Scientist: The target is a bacterial damage-inducible protein: MYIIQTTHQFEKDYKRIQKSGQKNMQKIKTIMQRLADAEALEAKHKDHKLISNYTGHRECHIEPDWLLIYKIDGRHIIFVRTGSHSELFC

The starting binder is a nanobody, with both chains numbered sequentially: QLQLVESGGGLVQAGGSLRLSCTASGSSNTMGWFRQGPGKEREFVAVIFERLDFTYYVDSVKGRFTISRDNAKNTLYLQMNSLKSEDTAVYYCAAVPPGGLDFAYWGKGTRVTVSS

Predicted structure:
């Protein structure tokens, strides 16, 4: 079980998606809770390590084009970014 | 500097309830409760991310404890129901500074004793 932290950019990403009205925010809350509990995610969420610019980070899919980027730092889990592939990587 | 002052601790029988309060001298988006039982390390209890409307609890208190915040009073609450002897601890309020990632601001704590 990890202590949850968020970045300022994650909070901005979250609020943007929330304000869009296009996404069910309970989905991201559920995934965040499960990750903080150190639970294995189901295969459909495709949780994996990132490399290159995001070395030390992990990514999972809330939906096919709704990503959550996070990292584990000791006893903390830090939610870093969320959004579409194009929003996060372009 | 953010100052945090806890109150509401006391002696309560198992099965009872207590409400802890934490008054902050300024605003913080992320606040939480930690506790330290006798002879144990300090452990996480609950956190609230105000701007996200998101709360998270350690498994041992889920369904029994509720974290909440009154922004007008800059006050964080922990409603503790169905108390057990293992909930006996000093409870600390903590906050993350603006732009920070870690809980850097801490209160002095309030003692909760749950008698059987």
């Amino acid at each position: 079980m990890y202590i949850i932290q968020t970045t300022h950019q994650f909070e901005k990403d979250y609020k943007r998606i929330q304000k869009s009205g296009q996404k069910n925010m309970q989905k991201i809350k559920t995934i965040m809770q499960r990750l903080a509990d150190a639970e294995a995610l189901e295969a459909k969420h495709k949780d994996h390590k990132l490399i290159s610019n995001y070395t030390g980070h992990r990514e999972c899919h809330i939906e096919p084009d709704w990503l959550l980027i996070y990292k584990i730092d000791g006893r903390h889990i830090i939610f870093v970014r969320t959004g579409s592939h194009s929003e996060l990587f372009c | 500097q953010l100052q945090l002052v806890e109150s509401g601790g006391g002696l309560v029988q198992a099965g009872g309830s207590l409400r802890l309060s934490c008054t902050a001298s300024g605003s913080s988006n992320t606040m939480g409760w930690f506790r330290q039982g006798p002879g144990k390390e300090r452990e996480f209890v609950a956190v609230i991310f105000e701007r996200l409307d998101f709360t998270y609890y350690v498994d041992s208190v889920k369904g029994r404890f509720t974290i909440s915040r009154d922004n007008a009073k800059n006050t964080l609450y922990l409603q503790m129901n169905s108390l057990k002897s293992e909930d006996t601890a000093v409870y600390y309020c903590a906050a993350v500074p603006p732009g920070g990632l870690d809980f850097a601001y801490w209160g002095k704590g309030t003692r909760v004793t749950v008698s059987s």

Colleague: Every structure and binding effect here is computed, not measured.

Scientist: What happens with F49M and L52K in the nanobody?

Colleague: F49 rests against target I4, Q5 and T6, while L52 lies against target E11 and Y14, with a backbone hydrogen bond to Y14. The variant is predicted to bind far more weakly, and no reliable bound structure emerges. Losing a ring and adding a charge probably disrupts nonpolar packing, though the two effects can't be separated.

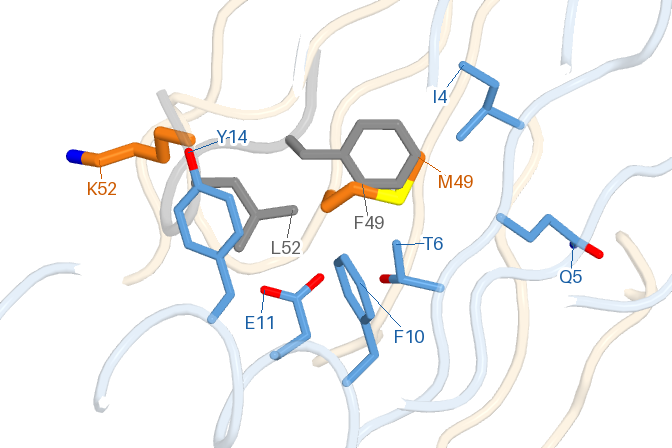
F49M and L52K near target I4, T6, E11 and Y14, with old side chains gray, new ones orange and target residues blue. Throughout, dashed lines are the polar contacts of just the one model drawn; the discussion ignores those that don't recur across predictions.

Scientist: Back on the starting design, what about R51N with D102S?

Colleague: R51 forms a salt bridge with target E11 and a backbone hydrogen bond to target K15. D102 only grazes target Q5 and H76. This pair is predicted to bind more tightly and becomes the baseline. N51 sits against K15 and S102 brushes Q5, while the salt bridge disappears, as does binder F54's contact with target Q33. These contacts don't explain the gain.

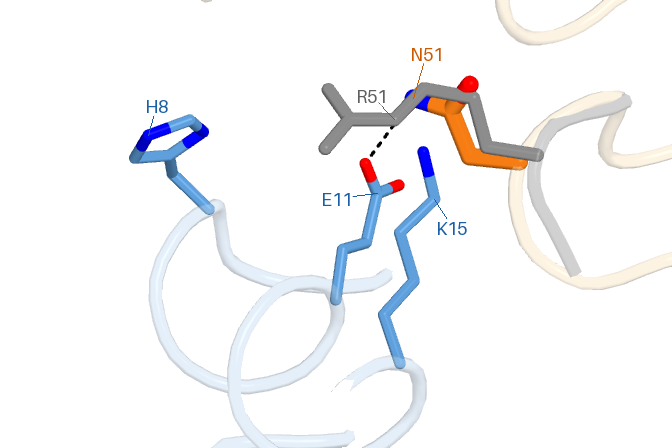
R51N beside target H8, E11 and K15.

Scientist: And adding F49Y and Y56L?

Colleague: F49 now touches target I4 and T6. Y56 spreads across target M1, I4, Q33, A36 and D37, hydrogen bonding to D37 and the backbone of A36. The prediction is weaker binding, so the baseline stays. Y49 gains a hydrogen bond to the I4 backbone but leaves T6, and L56 reaches only I4 and Q33. Either loss of coverage could contribute.

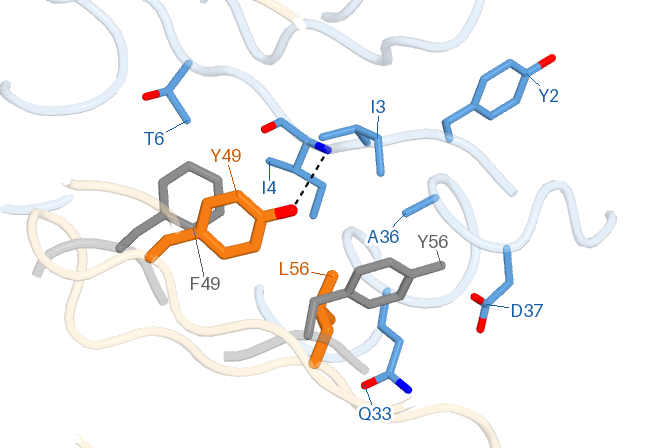
F49Y and Y56L with target I4, T6, Q33, A36 and D37.

Scientist: What does L52N do?

Colleague: It replaces the leucine lying against target E11 and Y14. The variant is predicted to bind much more weakly and has no dependable placement on the target. Asparagine is about leucine's size but polar, which suggests this spot needs a hydrocarbon surface.

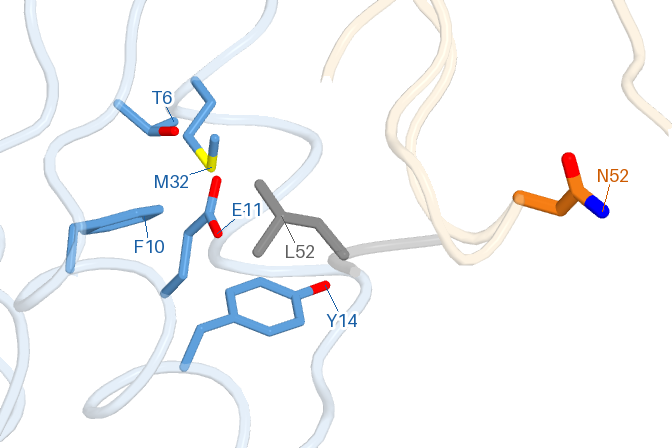
L52N laid onto the baseline's pose, near target F10, E11 and Y14.

Scientist: How about F54Y?

Colleague: F54 nestles among target I4, K29 and M32. With tyrosine, predicted binding is far weaker, and the complex can't be modelled with confidence. The only addition is a hydroxyl, which may lack room or a hydrogen-bonding partner in this largely nonpolar setting.

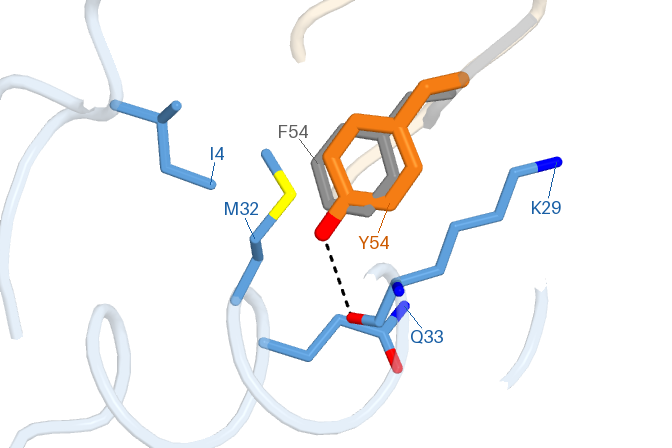
F54Y among target I4, K29, M32 and Q33.

Scientist: And F54E at the same position?

Colleague: That puts an acid in place of the ring touching target I4, K29 and M32. It too is predicted to bind far more weakly, with no trustworthy structure. Glutamate could in principle pair with K29, but that probably can't repay losing the ring and burying a charge beside I4 and M32.

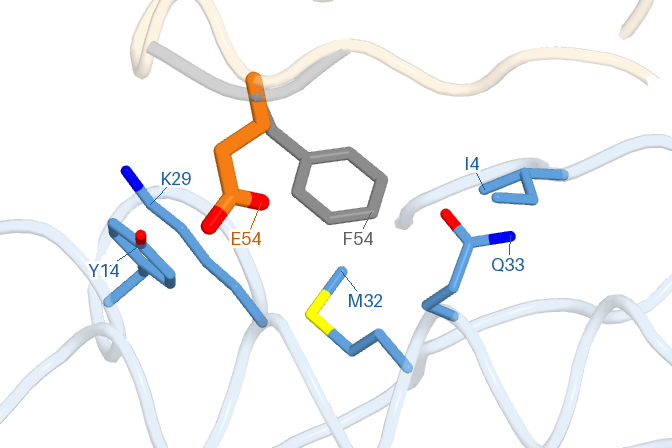
F54E laid onto the baseline's pose, near target I4, K29 and M32.

Scientist: What if F49Q and N51Y come together?

Colleague: F49 covers target I4 and T6, and N51 leans on target K15. Much weaker binding is predicted, and the binder's position becomes uncertain. Glutamine may be too polar or tyrosine too bulky, but this variant doesn't distinguish them.

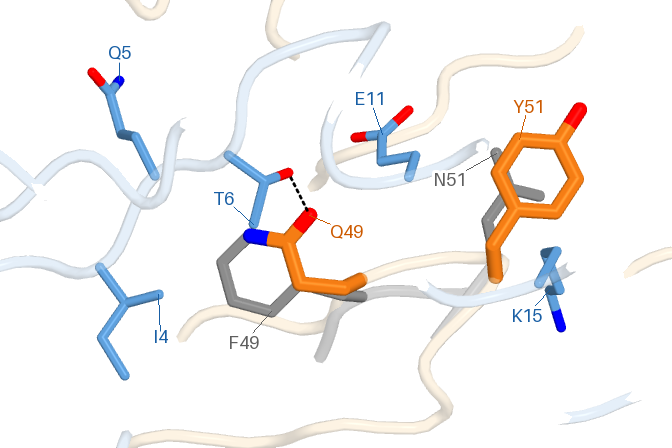
F49Q and N51Y with target I4, T6, E11 and K15.

Scientist: What about F49Y alone?

Colleague: Again it changes the ring on target I4 and T6, this time with binder Y56 intact. The variant is predicted to bind more weakly. Y49 keeps touching I4 and hydrogen bonds to its backbone, and binder N51 gains a backbone hydrogen bond to target K15, but the T6 contact goes. The new bonds apparently don't offset that loss and the cost of stripping water from the hydroxyl. F49Y could therefore account for the earlier result with Y56L.

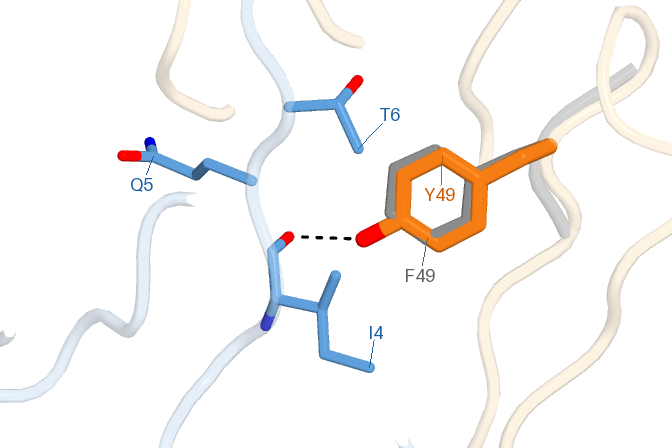
F49Y beside target I4, Q5 and T6.

Scientist: What does T30V do?

Colleague: T30, in the binder's first antigen-binding loop, has no consistent contact with the target. The variant is predicted to bind far more tightly, so T30V joins R51N and D102S in the baseline. V30 itself only skims target E11. Elsewhere, binder F54 regains target Q33, binder T55 makes a backbone hydrogen bond to that same residue, and binder S102 hydrogen bonds to target Q5. Swapping a hydroxyl for a methyl may settle the loop and help the whole binding face seat.

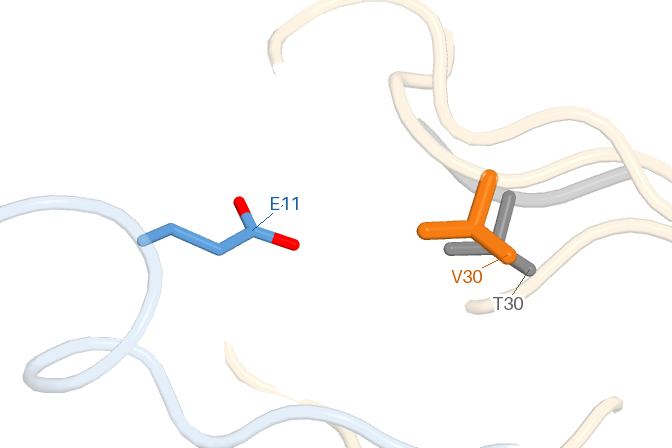
T30V near target E11.

Scientist: From that baseline, how do D53W and Y56V fare?

Colleague: D53 holds target K29 through a salt bridge and a backbone hydrogen bond. Y56 spans target M1, I4, Q33, A36 and D37. Together the mutations give far weaker predicted binding and no credible complex. Tryptophan can't form the salt bridge, and valine lacks tyrosine's reach and hydroxyl, so either or both could be responsible.

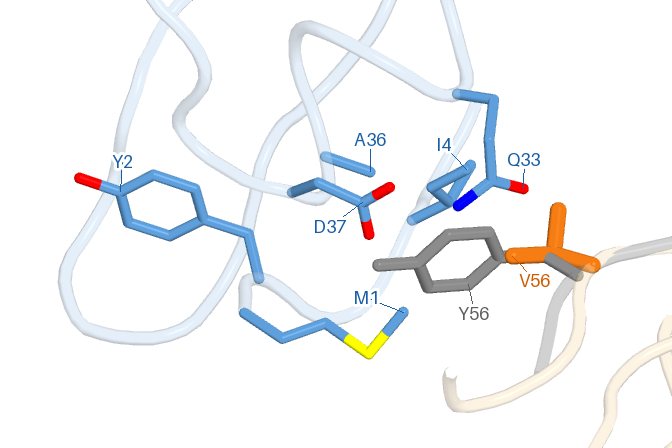
Y56V with target M1, I4, Q33, A36 and D37.

Scientist: And N51S with S102E?

Colleague: N51 has a backbone hydrogen bond to target K15, and S102 a hydrogen bond to target Q5. This variant is predicted to bind more weakly. S51 keeps the K15 bond and adds one to target E11, while E102 makes only glancing contact with target Q5 and H76. The longer glutamate may fit poorly beside Q5, though the serine could also contribute.

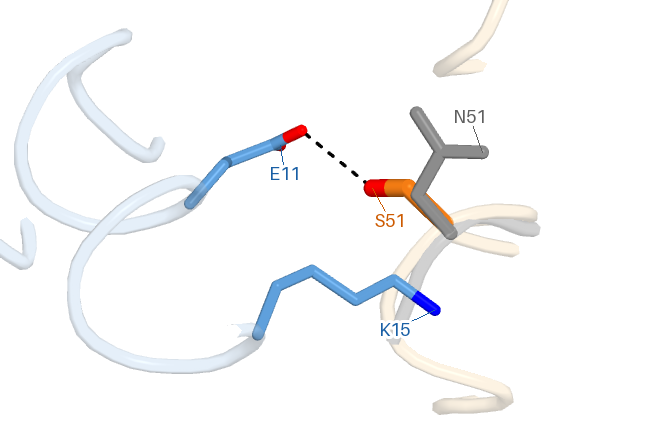
N51S beside target E11 and K15.

Scientist: What happens with F54V?

Colleague: In this baseline, F54 contacts target I4, K29, M32 and Q33. The valine variant is predicted to bind much more weakly, without a well-defined bound structure. Being nonpolar seems insufficient, since valine is probably too short to bridge those residues. Taken with tyrosine and glutamate, it suggests the site needs both phenylalanine's shape and its lack of polarity.

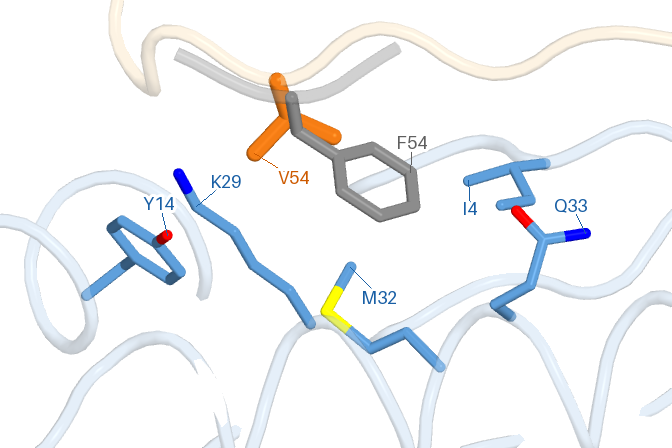
F54V among target I4, K29, M32 and Q33.

Scientist: What about S102D, restoring the original residue?

Colleague: S102 hydrogen bonds to target Q5. Predicted binding is essentially unchanged, and the baseline keeps serine. D102 also bonds to Q5, so either short polar side chain seems to serve. That hints that R51N drove the earlier paired gain, although that comparison lacked T30V.

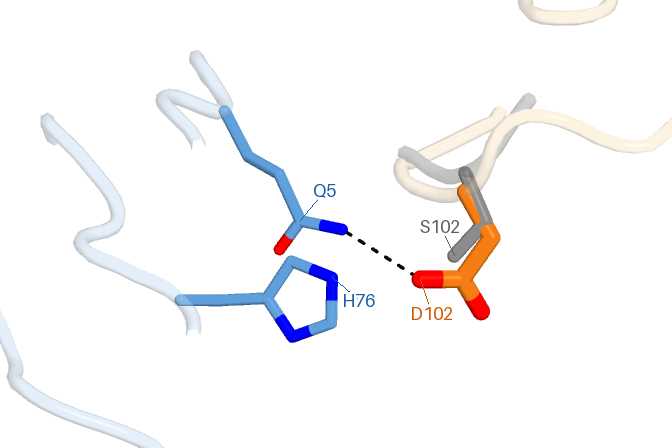
S102D near target Q5 and H76.

Scientist: And T55A?

Colleague: T55 makes a backbone hydrogen bond to target Q33. With alanine, the nanobody is predicted to bind far more weakly. A55 has no lasting target contact, and its neighbors slip: L52 and D53 lose their backbone hydrogen bonds to target Y14 and K29, and F54 leaves target I4. Binder N29 gains a bond to the backbone of target T6, and binder F34 meets target I3, but binder E50 approaches the like-charged target E11. Alanine has the same backbone atoms, so threonine's branched side chain probably helps hold this stretch in shape.

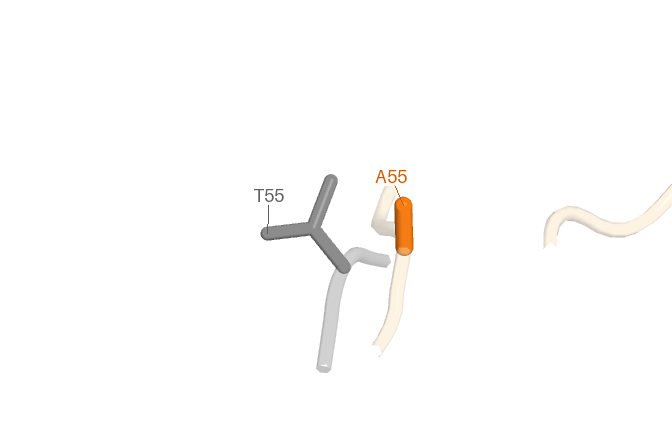
T55A, with no target residue close enough to be drawn.

Scientist: How does F49Q do by itself?

Colleague: It removes the ring lying over target I4 and T6. Binding is predicted to be far weaker, and no convincing arrangement of the two proteins emerges. So F49Q is damaging without N51Y, probably because a flexible amide can't replace a flat nonpolar face.

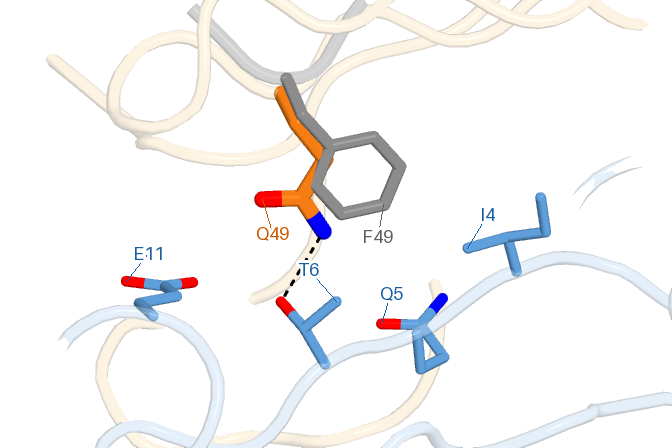
F49Q beside target I4, Q5, T6 and E11.

Scientist: What about L52D?

Colleague: L52 sits against target E11 and Y14, with its backbone hydrogen bond to Y14. The variant is predicted to bind much more weakly, and its contacts can't be reliably assigned. Repulsion from E11 is plausible, but neutral asparagine fares badly too, as does the pair containing lysine. Lost nonpolar packing is the simpler shared explanation.

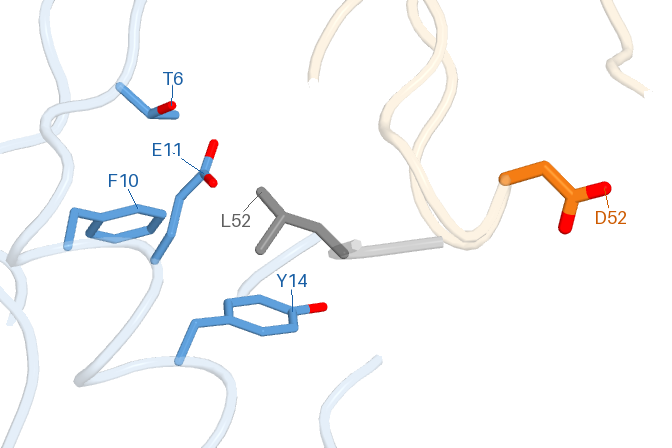
L52D laid onto the baseline's pose, near target F10, E11 and Y14.

Scientist: And F49V with D53K?

Colleague: F49 covers target I4 and T6, while D53 has its salt bridge and backbone hydrogen bond to target K29. Far weaker binding is predicted, with the bound structure left uncertain. Valine offers less surface, and lysine would put a positive charge beside K29. Both could hurt, but neither is isolated here.

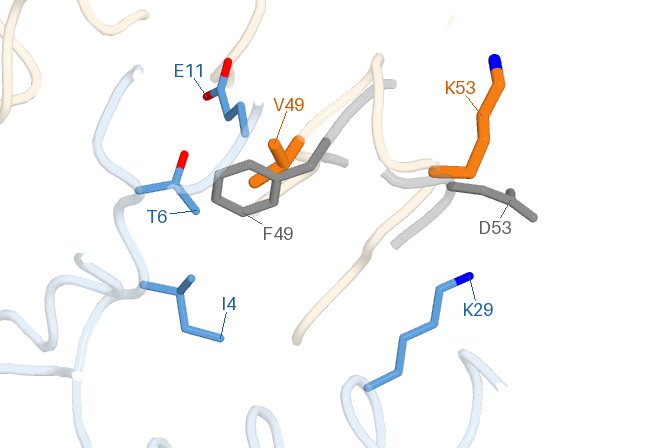
F49V and D53K with target I4, T6, E11 and K29.

Scientist: Which design comes out best overall?

Colleague: The baseline carrying T30V, R51N and D102S. It is predicted to bind far more tightly than the starting nanobody, with moderate confidence in the modelled interface. Its sequence is: QLQLVESGGGLVQAGGSLRLSCTASGSSNVMGWFRQGPGKEREFVAVIFENLDFTYYVDSVKGRFTISRDNAKNTLYLQMNSLKSEDTAVYYCAAVPPGGLSFAYWGKGTRVTVSS

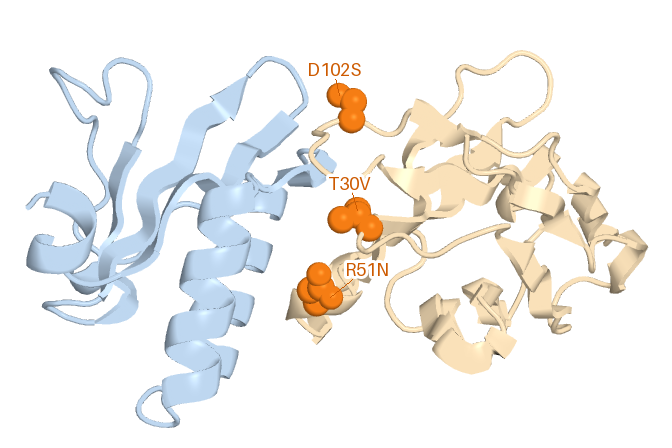
The whole final complex, with the target pale blue, the binder pale orange and the side chains changed by T30V, R51N and D102S as orange spheres.

Scientist: So what does this target want from a binder?

Colleague: The predictions favor a nonpolar core on the binder: phenylalanine at 49 over target I4 and T6, leucine at 52 against target E11 and Y14, and phenylalanine at 54 among target I4, K29, M32 and Q33. Threonine at 55 appears to keep that stretch aligned. Alongside it, an acid at 53 pairs with target K29, and tyrosine at 56 reaches from target M1 to D37, though the evidence for those two comes only from paired mutations.

At the binder's edges, the predictions favor valine over threonine at 30, probably asparagine at 51, and either serine or aspartate at 102 for target Q5. They argue against polar or charged replacements in the core, even one added hydroxyl at 49 or 54, against shrinking 54 or 55, and against giving up packing to gain a hydrogen bond.